User: The target is a KANL3/Tex30 alpha/beta hydrolase-like domain-containing protein: MLAAGEAGLVDGLLLLSYPLHPPGRPSELRTAHLPKLTAPTVFAHGSRDPFGSLEEIEAARTLIAAPTSLVAVRGAGHDLFRVPRRAGADVAAEIVAAFLGLVG

The starting antibody Fv is: VH: EVQLVESGGGLVQPGGSLRLSCEASEITLSNYWMNWVRQAPGKGLEWVSIIRTDGKIYYADSVKGRFTISRDNSKNTMYLQMNSLRAEDTAVYYCARSTNNFAMHFWGQGTLVTVSS VL: QSVLTQPPSVSAAPGQKVTISCSGSSSYIYLADISWYQQLPGTAPKLLIYDNDLRASGIPDRFSGSKSGTSATLGITGLQTGDEADYYCGTWIVRINRYVFGGGTKLTVL

A model of the two together, with the target as the first chain:
């Protein structure tokens, strides 16, 4: 899990496989800092990620006051670049395009 | 059931003014990004303005300087003050709630503004 | 010419599949998060698709979105007569801080 940059120092944030909650414990949400984010934020998230479903990420992203985008990587788990039938470079290109488009 | 209800439309002469209102039920408007979108009779959709939860406001070039978006949190109401109205401002005006991805998830039913001599 | 270009009309029979395109420059399509809206006759628009391919709440999976290069596409399978409507693509253009809609596409179901 990695987050891009500090708010206020960059044009945008890129959150790869944001660990919204521990696997198996969906009520333990890590959302306290999201309302404080002020930069455009891209979530890139696997549809099989045990740290949060796409639906849970959709709800969490609404807490951010700045623009957001969600790149749903179908078939990926927590390792976002390990997708059956897709090269990791293609996944990375999609994520970079979303980030550049949101930050502009 | 969330509802957005526009009001304040009507017939006005060129150069005149109107204030449109958008009242919400079952949501607090200040927690959402809110838009005005208009549609001239027989034409497509045209975005007019947005007010964001962080207070940032943007306008379409066609209305900038003449229209002002605002909200009154105590009345849970968004407004569009329209000044110096022109015939091309004739349209149904919708308010629409968007999320922070700019997509407009909820729409009102619209209020008609007619600008004619 | 519109920043986002859609065909003025498309048609297909019930049960068939149709696609509606939304074209523009790479900066308006490849780098954008495209939304799709349905407007049934006499009604307000309704969101179908956002962030290029995510379905809005309550939208059946026979509606889908995709994009490639300079074109975004709304796909509708299993066409029903109730799908007869105007369809608009839309996106926020960060560089100019404006939201834009395509010109709209009228779908006729035989």
């Amino acid at each position: 899990m990695l987050a891009a940059g500090e708010a206020g120092l960059v044009d945008g944030l890129l959150l790869l496989s944001y660990p919204l909650h521990p696997p198996g414990r969906p009520s333990e949400l890590r959302t306290a800092h999201l309302p404080k984010l002020t930069a455009p934020t891209v979530f890139a998230h696997g549809s099989r990620d045990p740290f949060g479903s796409l639906e849970e990420i959709e709800a969490a992203r609404t807490l951010i006051a700045a623009p957001t985008s969600l790149v749903a990587v179908r078939g990926a788990g927590h390792d976002l670049f390990r997708v059956p039938r897709r090269a990791g470079a293609d996944v990375a290109a999609e994520i970079v395009a979303a980030f550049l488009g949101l930050v502009g | 059931e969330v509802q957005l209800v526009e009001s304040g439309g009507g017939l006005v002469q060129p150069g005149g003014s109107l204030r449109l209102s958008c009242e919400a039920s079952e949501i607090t408007l200040s927690n959402y990004w809110m838009n005005w979108v208009r549609q001239a009779p027989g034409k497509g959709l045209e975005w007019v303005s947005i007010i964001r939860t962080d207070g940032k406001i943007y306008y379409a070039d066609s209305v900038k300087g003449r229209f002002t978006i605002s909200r009154d949190n105590s009345k849970n109401t968004m407004y569009l003050q329209m000044n110096s109205l022109r015939a091309e401002d004739t349209a149904v005006y919708y308010c629409a709630r968007s999320t922070n991805n700019f997509a407009m998830h909820f729409w009102g039913q619209g209020t008609l503004v007619t600008v004619s001599s | 010419q519109s920043v986002l270009t859609q065909p003025p009309s498309v048609s297909a029979a019930p049960g068939q599949k149709v696609t509606i395109s939304c074209s523009g420059s790479s900066s308006y399509i490849y780098l954008a998060d495209i939304s799709w809206y349905q407007q049934l006759p006499g009604t307000a628009p309704k969101l179908l698709i956002y962030d290029n391919d995510l379905r809005a709440s309550g939208i059946p999976d026979r509606f889908s979105g995709s994009k490639s290069g300079t074109s975004a596409t709304l796909g509708i399978t299993g066409l029903q007569t109730g799908d007869e409507a105007d369809y608009y693509c839309g996106t926020w253009i960060v560089r100019i801080n404006r939201y834009v809609f395509g010109g709209g596409t009228k779908l006729t179901v035989l």

How does it sit?

Model: Heavy-chain Trp33, Arg52 and Phe102 gather around target Pro67, in a loop, while heavy-chain Asn100 hydrogen-bonds alongside. The light chain reaches the adjoining strand and flanking helices. Numbering is sequential along each chain, not by an antibody scheme. All structures and binding outcomes here are predictions from modelling, not measurements.

User: Would heavy-chain p.Asn100Phe, in CDR-H3, hurt the grip on the target?

Model: Yes, predicted binding weakens. Asn100 hydrogen-bonds to the backbone of target Arg61 and Ile64, and to Thr68. A phenyl ring cannot replace an amide's bonds, and the mutant has no reliable pose.

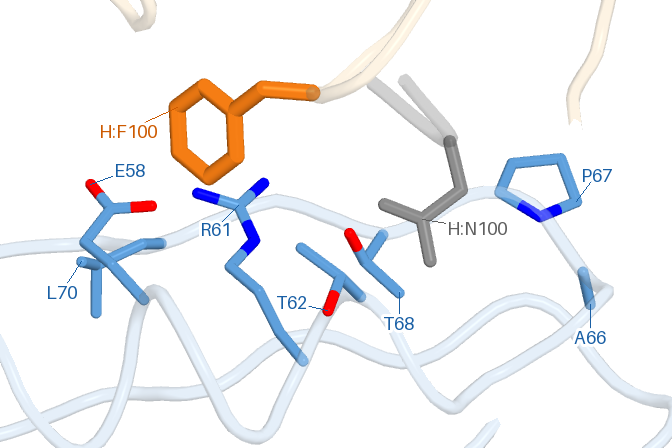
Heavy-chain p.Asn100Phe overlaid on the earlier pose near target Arg61 and Thr68, with the old side chain gray, the new orange and target residues blue. Each close-up shows one of several predicted models, with close polar atoms joined by dashes; the description keeps to bonds found in a majority of the models.

User: Is it true that light-chain p.Val94Phe, in CDR-L3, leaves binding unaffected?

Model: No, predicted binding drops. Val94 rests against target Leu102 and Gly104. Phenylalanine may be too bulky, though the model cannot place this mutant with confidence.

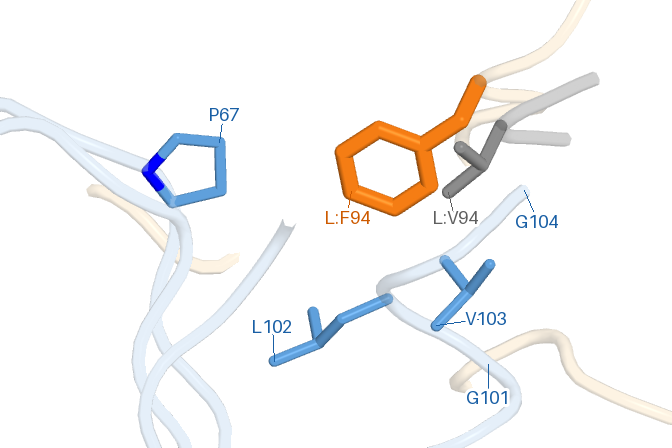
Light-chain p.Val94Phe near target Leu102 and Gly104.

User: Does heavy-chain p.Asn100Asp leave binding unchanged?

Model: No, computed binding goes down, with no dependable pose. Aspartate keeps the shape but cannot donate side-chain hydrogen bonds, which the target's backbone carbonyls probably require.

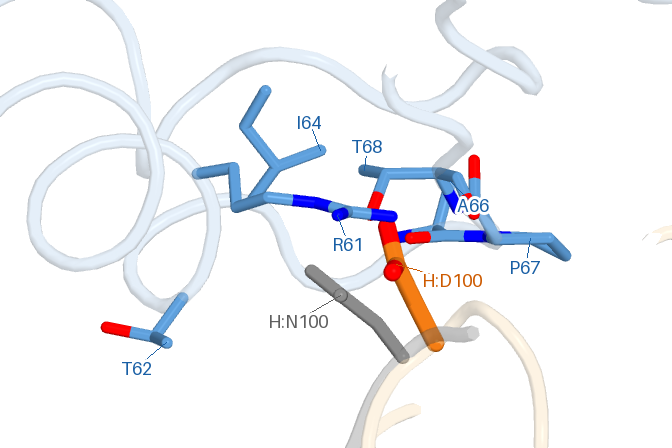
Heavy-chain p.Asn100Asp overlaid on the earlier pose near target Arg61, Ile64 and Thr68.

User: Is heavy-chain p.Asn100Val an upgrade?

Model: No, a predicted downgrade, again without a trustworthy pose. Valine is compact but nonpolar, so avoiding bulk seems insufficient without the amide's bonds.

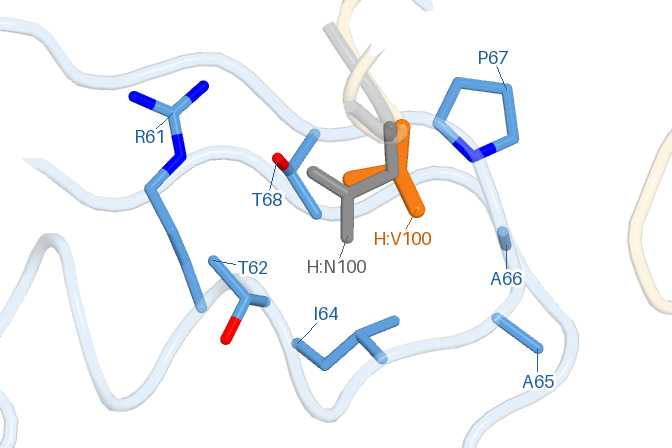
Heavy-chain p.Asn100Val overlaid on the earlier pose near target Ile64 and Thr68.

User: Would light-chain p.Asp33Asn, in CDR-L1, hurt the grip?

Model: No, predicted binding improves greatly, and this becomes the working design. Aspartate hydrogen-bonds to target Ser69, whereas asparagine bonds to the backbone of Ala98, in a helix. Light-chain Leu31 also gains a backbone bond with target Gly101. A neutral donor plausibly suits this helix's carbonyls better than a negative charge.

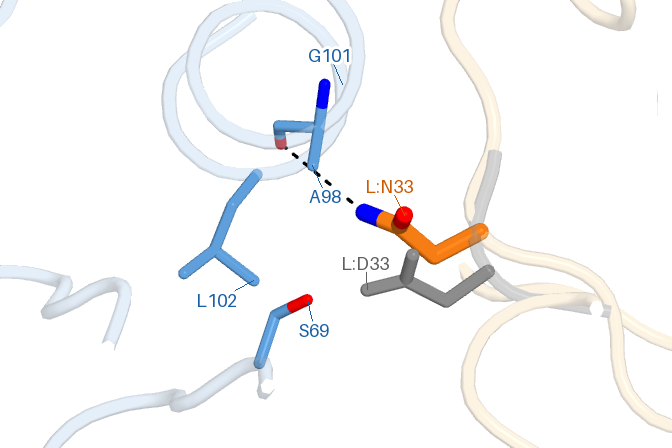
Light-chain p.Asp33Asn near target Ser69, Ala98 and Gly101.

User: Is it true that heavy-chain p.Asn100Leu leaves binding unaffected?

Model: No, predicted binding falls sharply, and the pose is uncertain. Leucine approximates asparagine's size, but like the other replacements it lacks a side-chain donor for the target backbone.

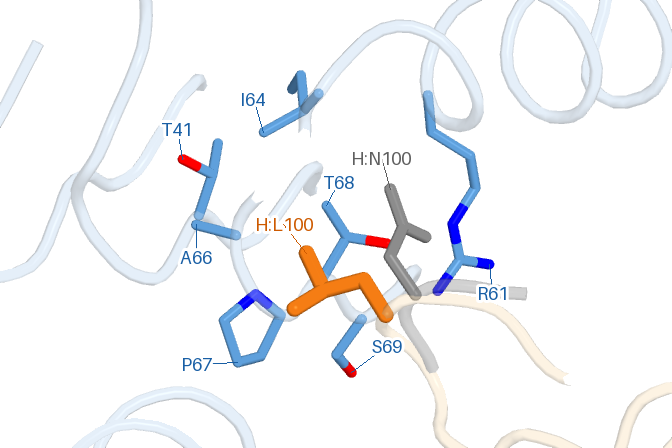
Heavy-chain p.Asn100Leu overlaid on the earlier pose near target Arg61, Ile64 and Thr68.

User: Does light-chain p.Tyr50Phe, in the framework, leave binding unchanged?

Model: No, modelled binding goes down. The ring still lies against target Glu58, but the hydrogen bond disappears with the hydroxyl. Light-chain Leu31 also loses its bond to target Gly101, and a new salt bridge from light-chain Asp53 to target Arg74 apparently fails to compensate.

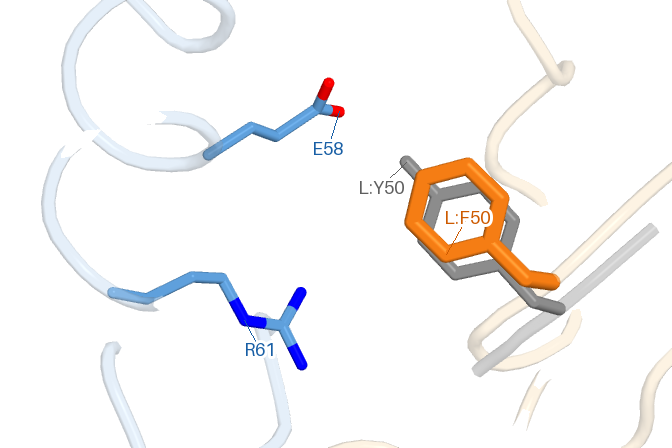
Light-chain p.Tyr50Phe near target Glu58 and Arg61.

User: Is heavy-chain p.Asp54Tyr, in CDR-H2, an upgrade?

Model: No, a large predicted downgrade. Asp54 only grazes target Ala65, and the mutant has no credible pose, so the contacts leave the loss unexplained.

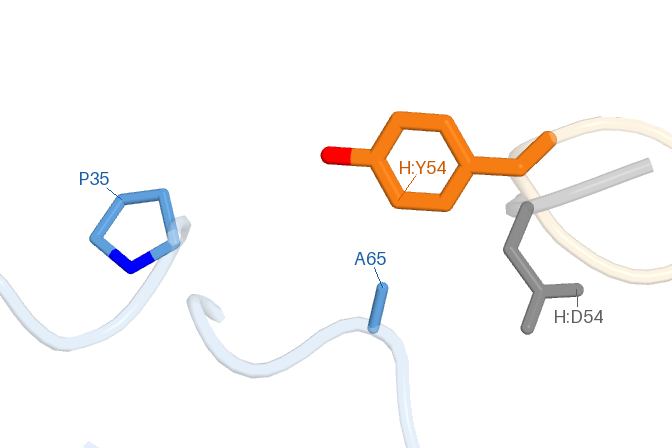
Heavy-chain p.Asp54Tyr overlaid on the earlier pose near target Pro35 and Ala65.

User: Would light-chain p.Asn33Trp hurt the grip?

Model: Yes, predicted binding weakens greatly, and no convincing pose emerges. An indole is probably too large to take over the small amide's bond to target Ala98, between strand and helix.

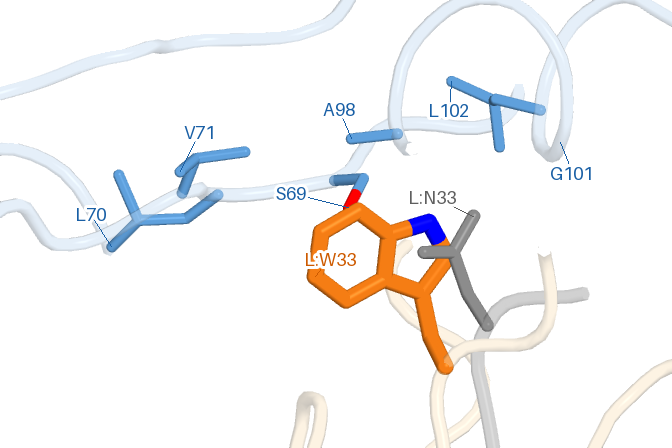
Light-chain p.Asn33Trp near target Ser69, Ala98 and Gly101.

User: Is it true that light-chain p.Ala32Pro, in CDR-L1, leaves binding unaffected?

Model: No, predicted binding rises, and the substitution joins the working design. Either residue merely brushes target Gly101, but the neighbours shift. Light-chain Tyr30 replaces Leu31 against target Leu100, and light-chain Asn33 settles against target Gly101. Proline may stiffen the loop favorably, outweighing the lost contact between heavy-chain Arg52 and target Pro67.

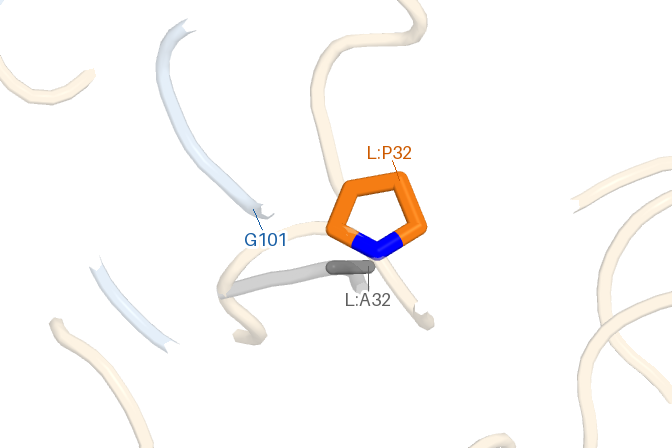
Light-chain p.Ala32Pro beside target Gly101.

User: Does light-chain p.Asp51Asn, in CDR-L2, leave binding unchanged?

Model: No, computed binding goes far down. Asp51 forms a salt bridge with target Arg61 and hydrogen-bonds to Ser69 and the Leu70 backbone. Asparagine keeps the Leu70 bond, but loses Ser69 and offers Arg61 only a neutral hydrogen bond. Bonds to target Glu58 and Ala98 also vanish, suggesting that the charge anchors the surrounding contacts.

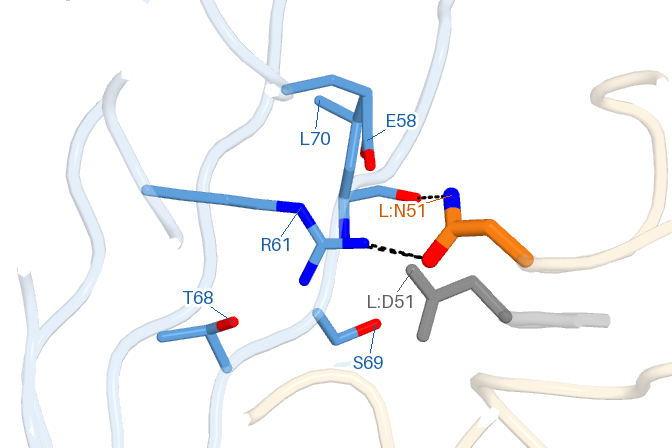
Light-chain p.Asp51Asn near target Arg61, Ser69 and Leu70.

User: Is light-chain p.Asp51Ser an upgrade?

Model: No, a steep predicted downgrade. Serine is short and neutral, and scarcely reaches target Glu58 and Arg61. The salt bridge and strand bonds go, and new heavy-chain contacts with target Arg61 do not appear to replace them.

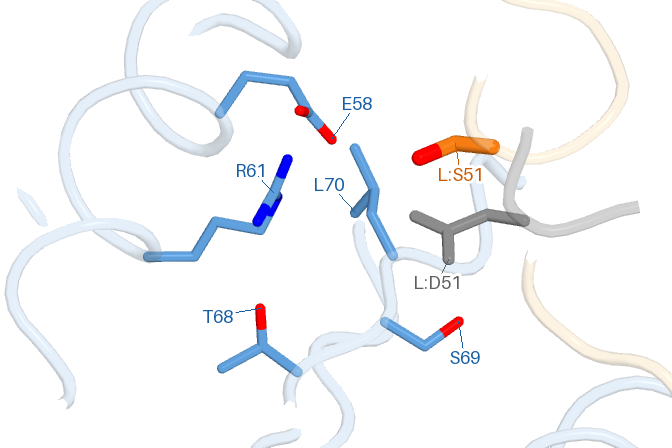
Light-chain p.Asp51Ser near target Glu58, Arg61 and Leu70.

User: Would light-chain p.Tyr50His hurt the grip?

Model: No, predicted binding holds about steady, and the working design keeps tyrosine. Histidine gives up the packing against target Glu58 but retains a hydrogen bond. Since phenylalanine does the reverse and fares worse, the bond seems the more important part.

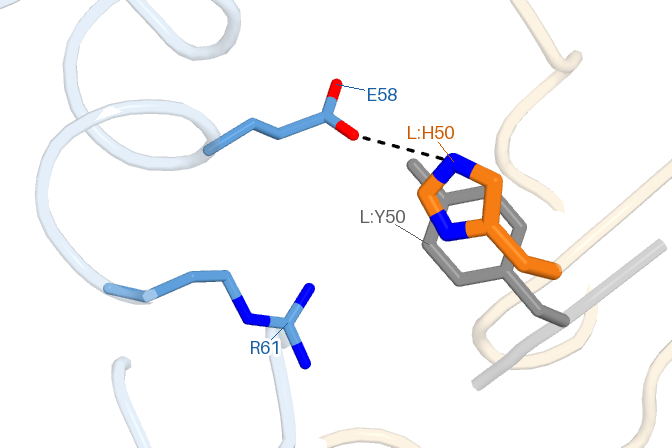
Light-chain p.Tyr50His near target Glu58 and Arg61.

User: Is it true that light-chain p.Val94Phe leaves the present working design unaffected?

Model: No, predicted binding drops. Valine now only skims target Leu102, Val103 and Gly104, while phenylalanine reaches Pro40. That added contact does not explain the loss.

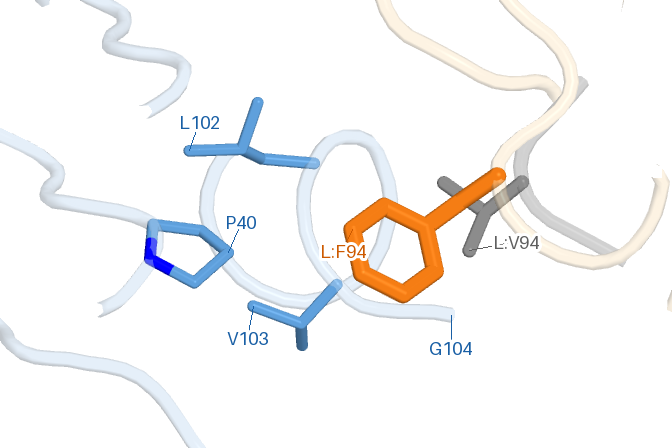
Light-chain p.Val94Phe near target Pro40 and Leu102.

User: Does heavy-chain p.Arg52Trp, in CDR-H2, leave binding unchanged?

Model: No, modelled binding goes up, and this becomes the working design. Arginine makes only glancing contact with target Ala65, Ala66 and Pro67. Tryptophan rests against Pro67, and an aromatic face probably suits that nonpolar ring better. Heavy-chain Thr99 and Asn100 also gain contacts with target Thr62 and Ala66, respectively, as does light-chain Val94 with target Val10.

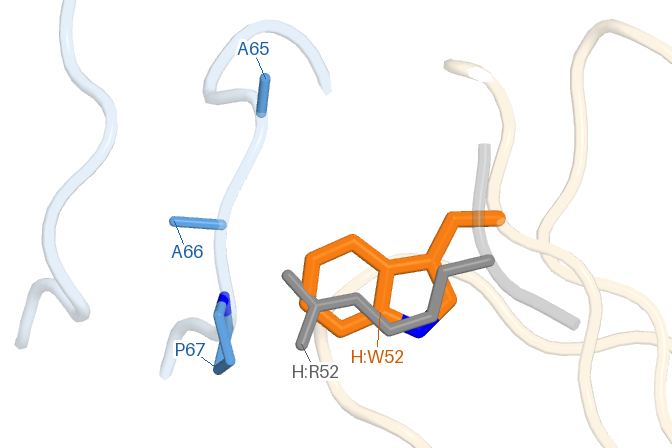
Heavy-chain p.Arg52Trp near target Ala65, Ala66 and Pro67.

User: Is heavy-chain p.Phe102Tyr, in CDR-H3, an upgrade?

Model: No, more of a predicted sidegrade, so phenylalanine stays. Tyrosine still covers target Pro67, and adds contact with Leu102 and a hydrogen bond to Ser69. Heavy-chain Thr99 loses target Thr62, which may offset those gains.

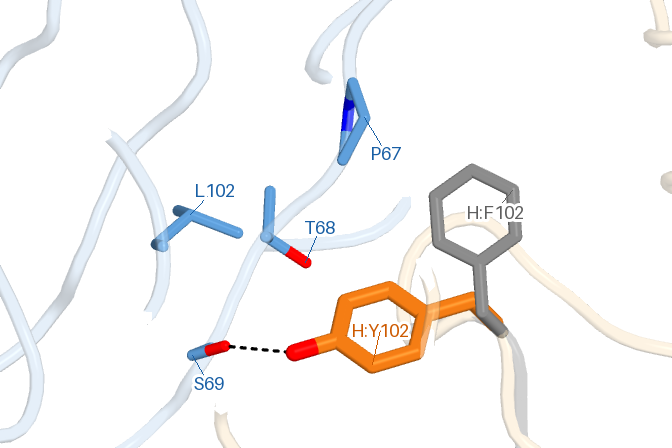
Heavy-chain p.Phe102Tyr near target Pro67, Ser69 and Leu102.

User: With heavy-chain Trp52 present, would light-chain p.Val94Phe hurt the grip?

Model: Yes, predicted binding weakens greatly. Valine now nestles among target Val10, Pro40, Pro67 and Leu102, whereas phenylalanine keeps only Leu102. The ring fares worse in every background tried, suggesting that this nonpolar hollow suits a compact side chain.

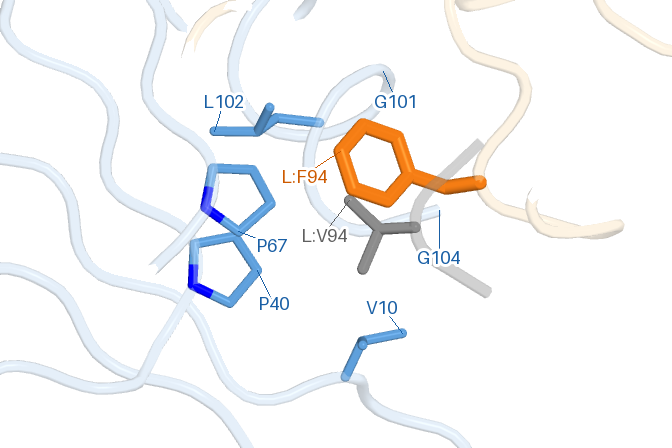
Light-chain p.Val94Phe near target Val10, Pro40, Pro67 and Leu102.

User: Which design comes out best?

Model: The one carrying light-chain p.Asp33Asn and p.Ala32Pro with heavy-chain p.Arg52Trp. It is predicted to bind far better than the start, with a confidently modelled interface.

Its sequence is: VH: EVQLVESGGGLVQPGGSLRLSCEASEITLSNYWMNWVRQAPGKGLEWVSIIWTDGKIYYADSVKGRFTISRDNSKNTMYLQMNSLRAEDTAVYYCARSTNNFAMHFWGQGTLVTVSS VL: QSVLTQPPSVSAAPGQKVTISCSGSSSYIYLPNISWYQQLPGTAPKLLIYDNDLRASGIPDRFSGSKSGTSATLGITGLQTGDEADYYCGTWIVRINRYVFGGGTKLTVL

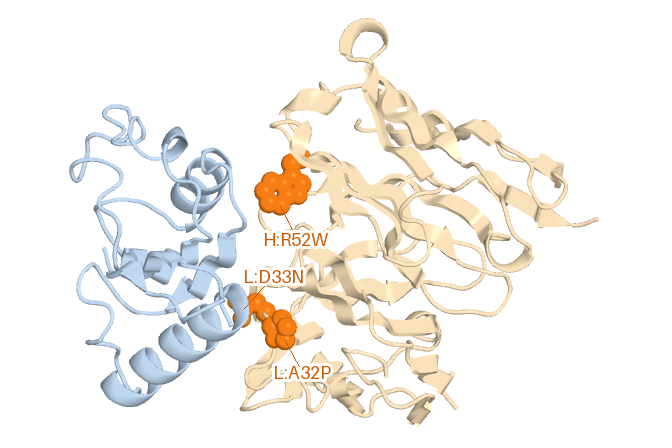
The whole final complex, with the target pale blue, the binder pale orange and side chains that differ from the start as orange spheres.

User: What does this target want from a binder?

Model: The predictions favor precise polar contacts beside well-fitted nonpolar ones. Small amides suit the exposed backbone: heavy-chain Asn100 at target Arg61, Ile64 and Ala66, and light-chain Asn33 at target Ala98, with light-chain Pro32 perhaps steadying that loop. Target Arg61 favors the negative charge of light-chain Asp51, and target Glu58 a hydrogen-bond donor at light-chain 50, either tyrosine or histidine.

Target Pro67 favors aromatic cover from heavy-chain Trp52 and phenylalanine or tyrosine at heavy-chain 102. The hollow by target Val10, Pro40 and Leu102 favors compact light-chain Val94.

The predictions argue against neutralizing light-chain Asp51, removing the donor at light-chain 50, putting acidic or nonpolar residues at heavy-chain 100, and placing bulky rings at light-chain 33, light-chain 94 or heavy-chain 54.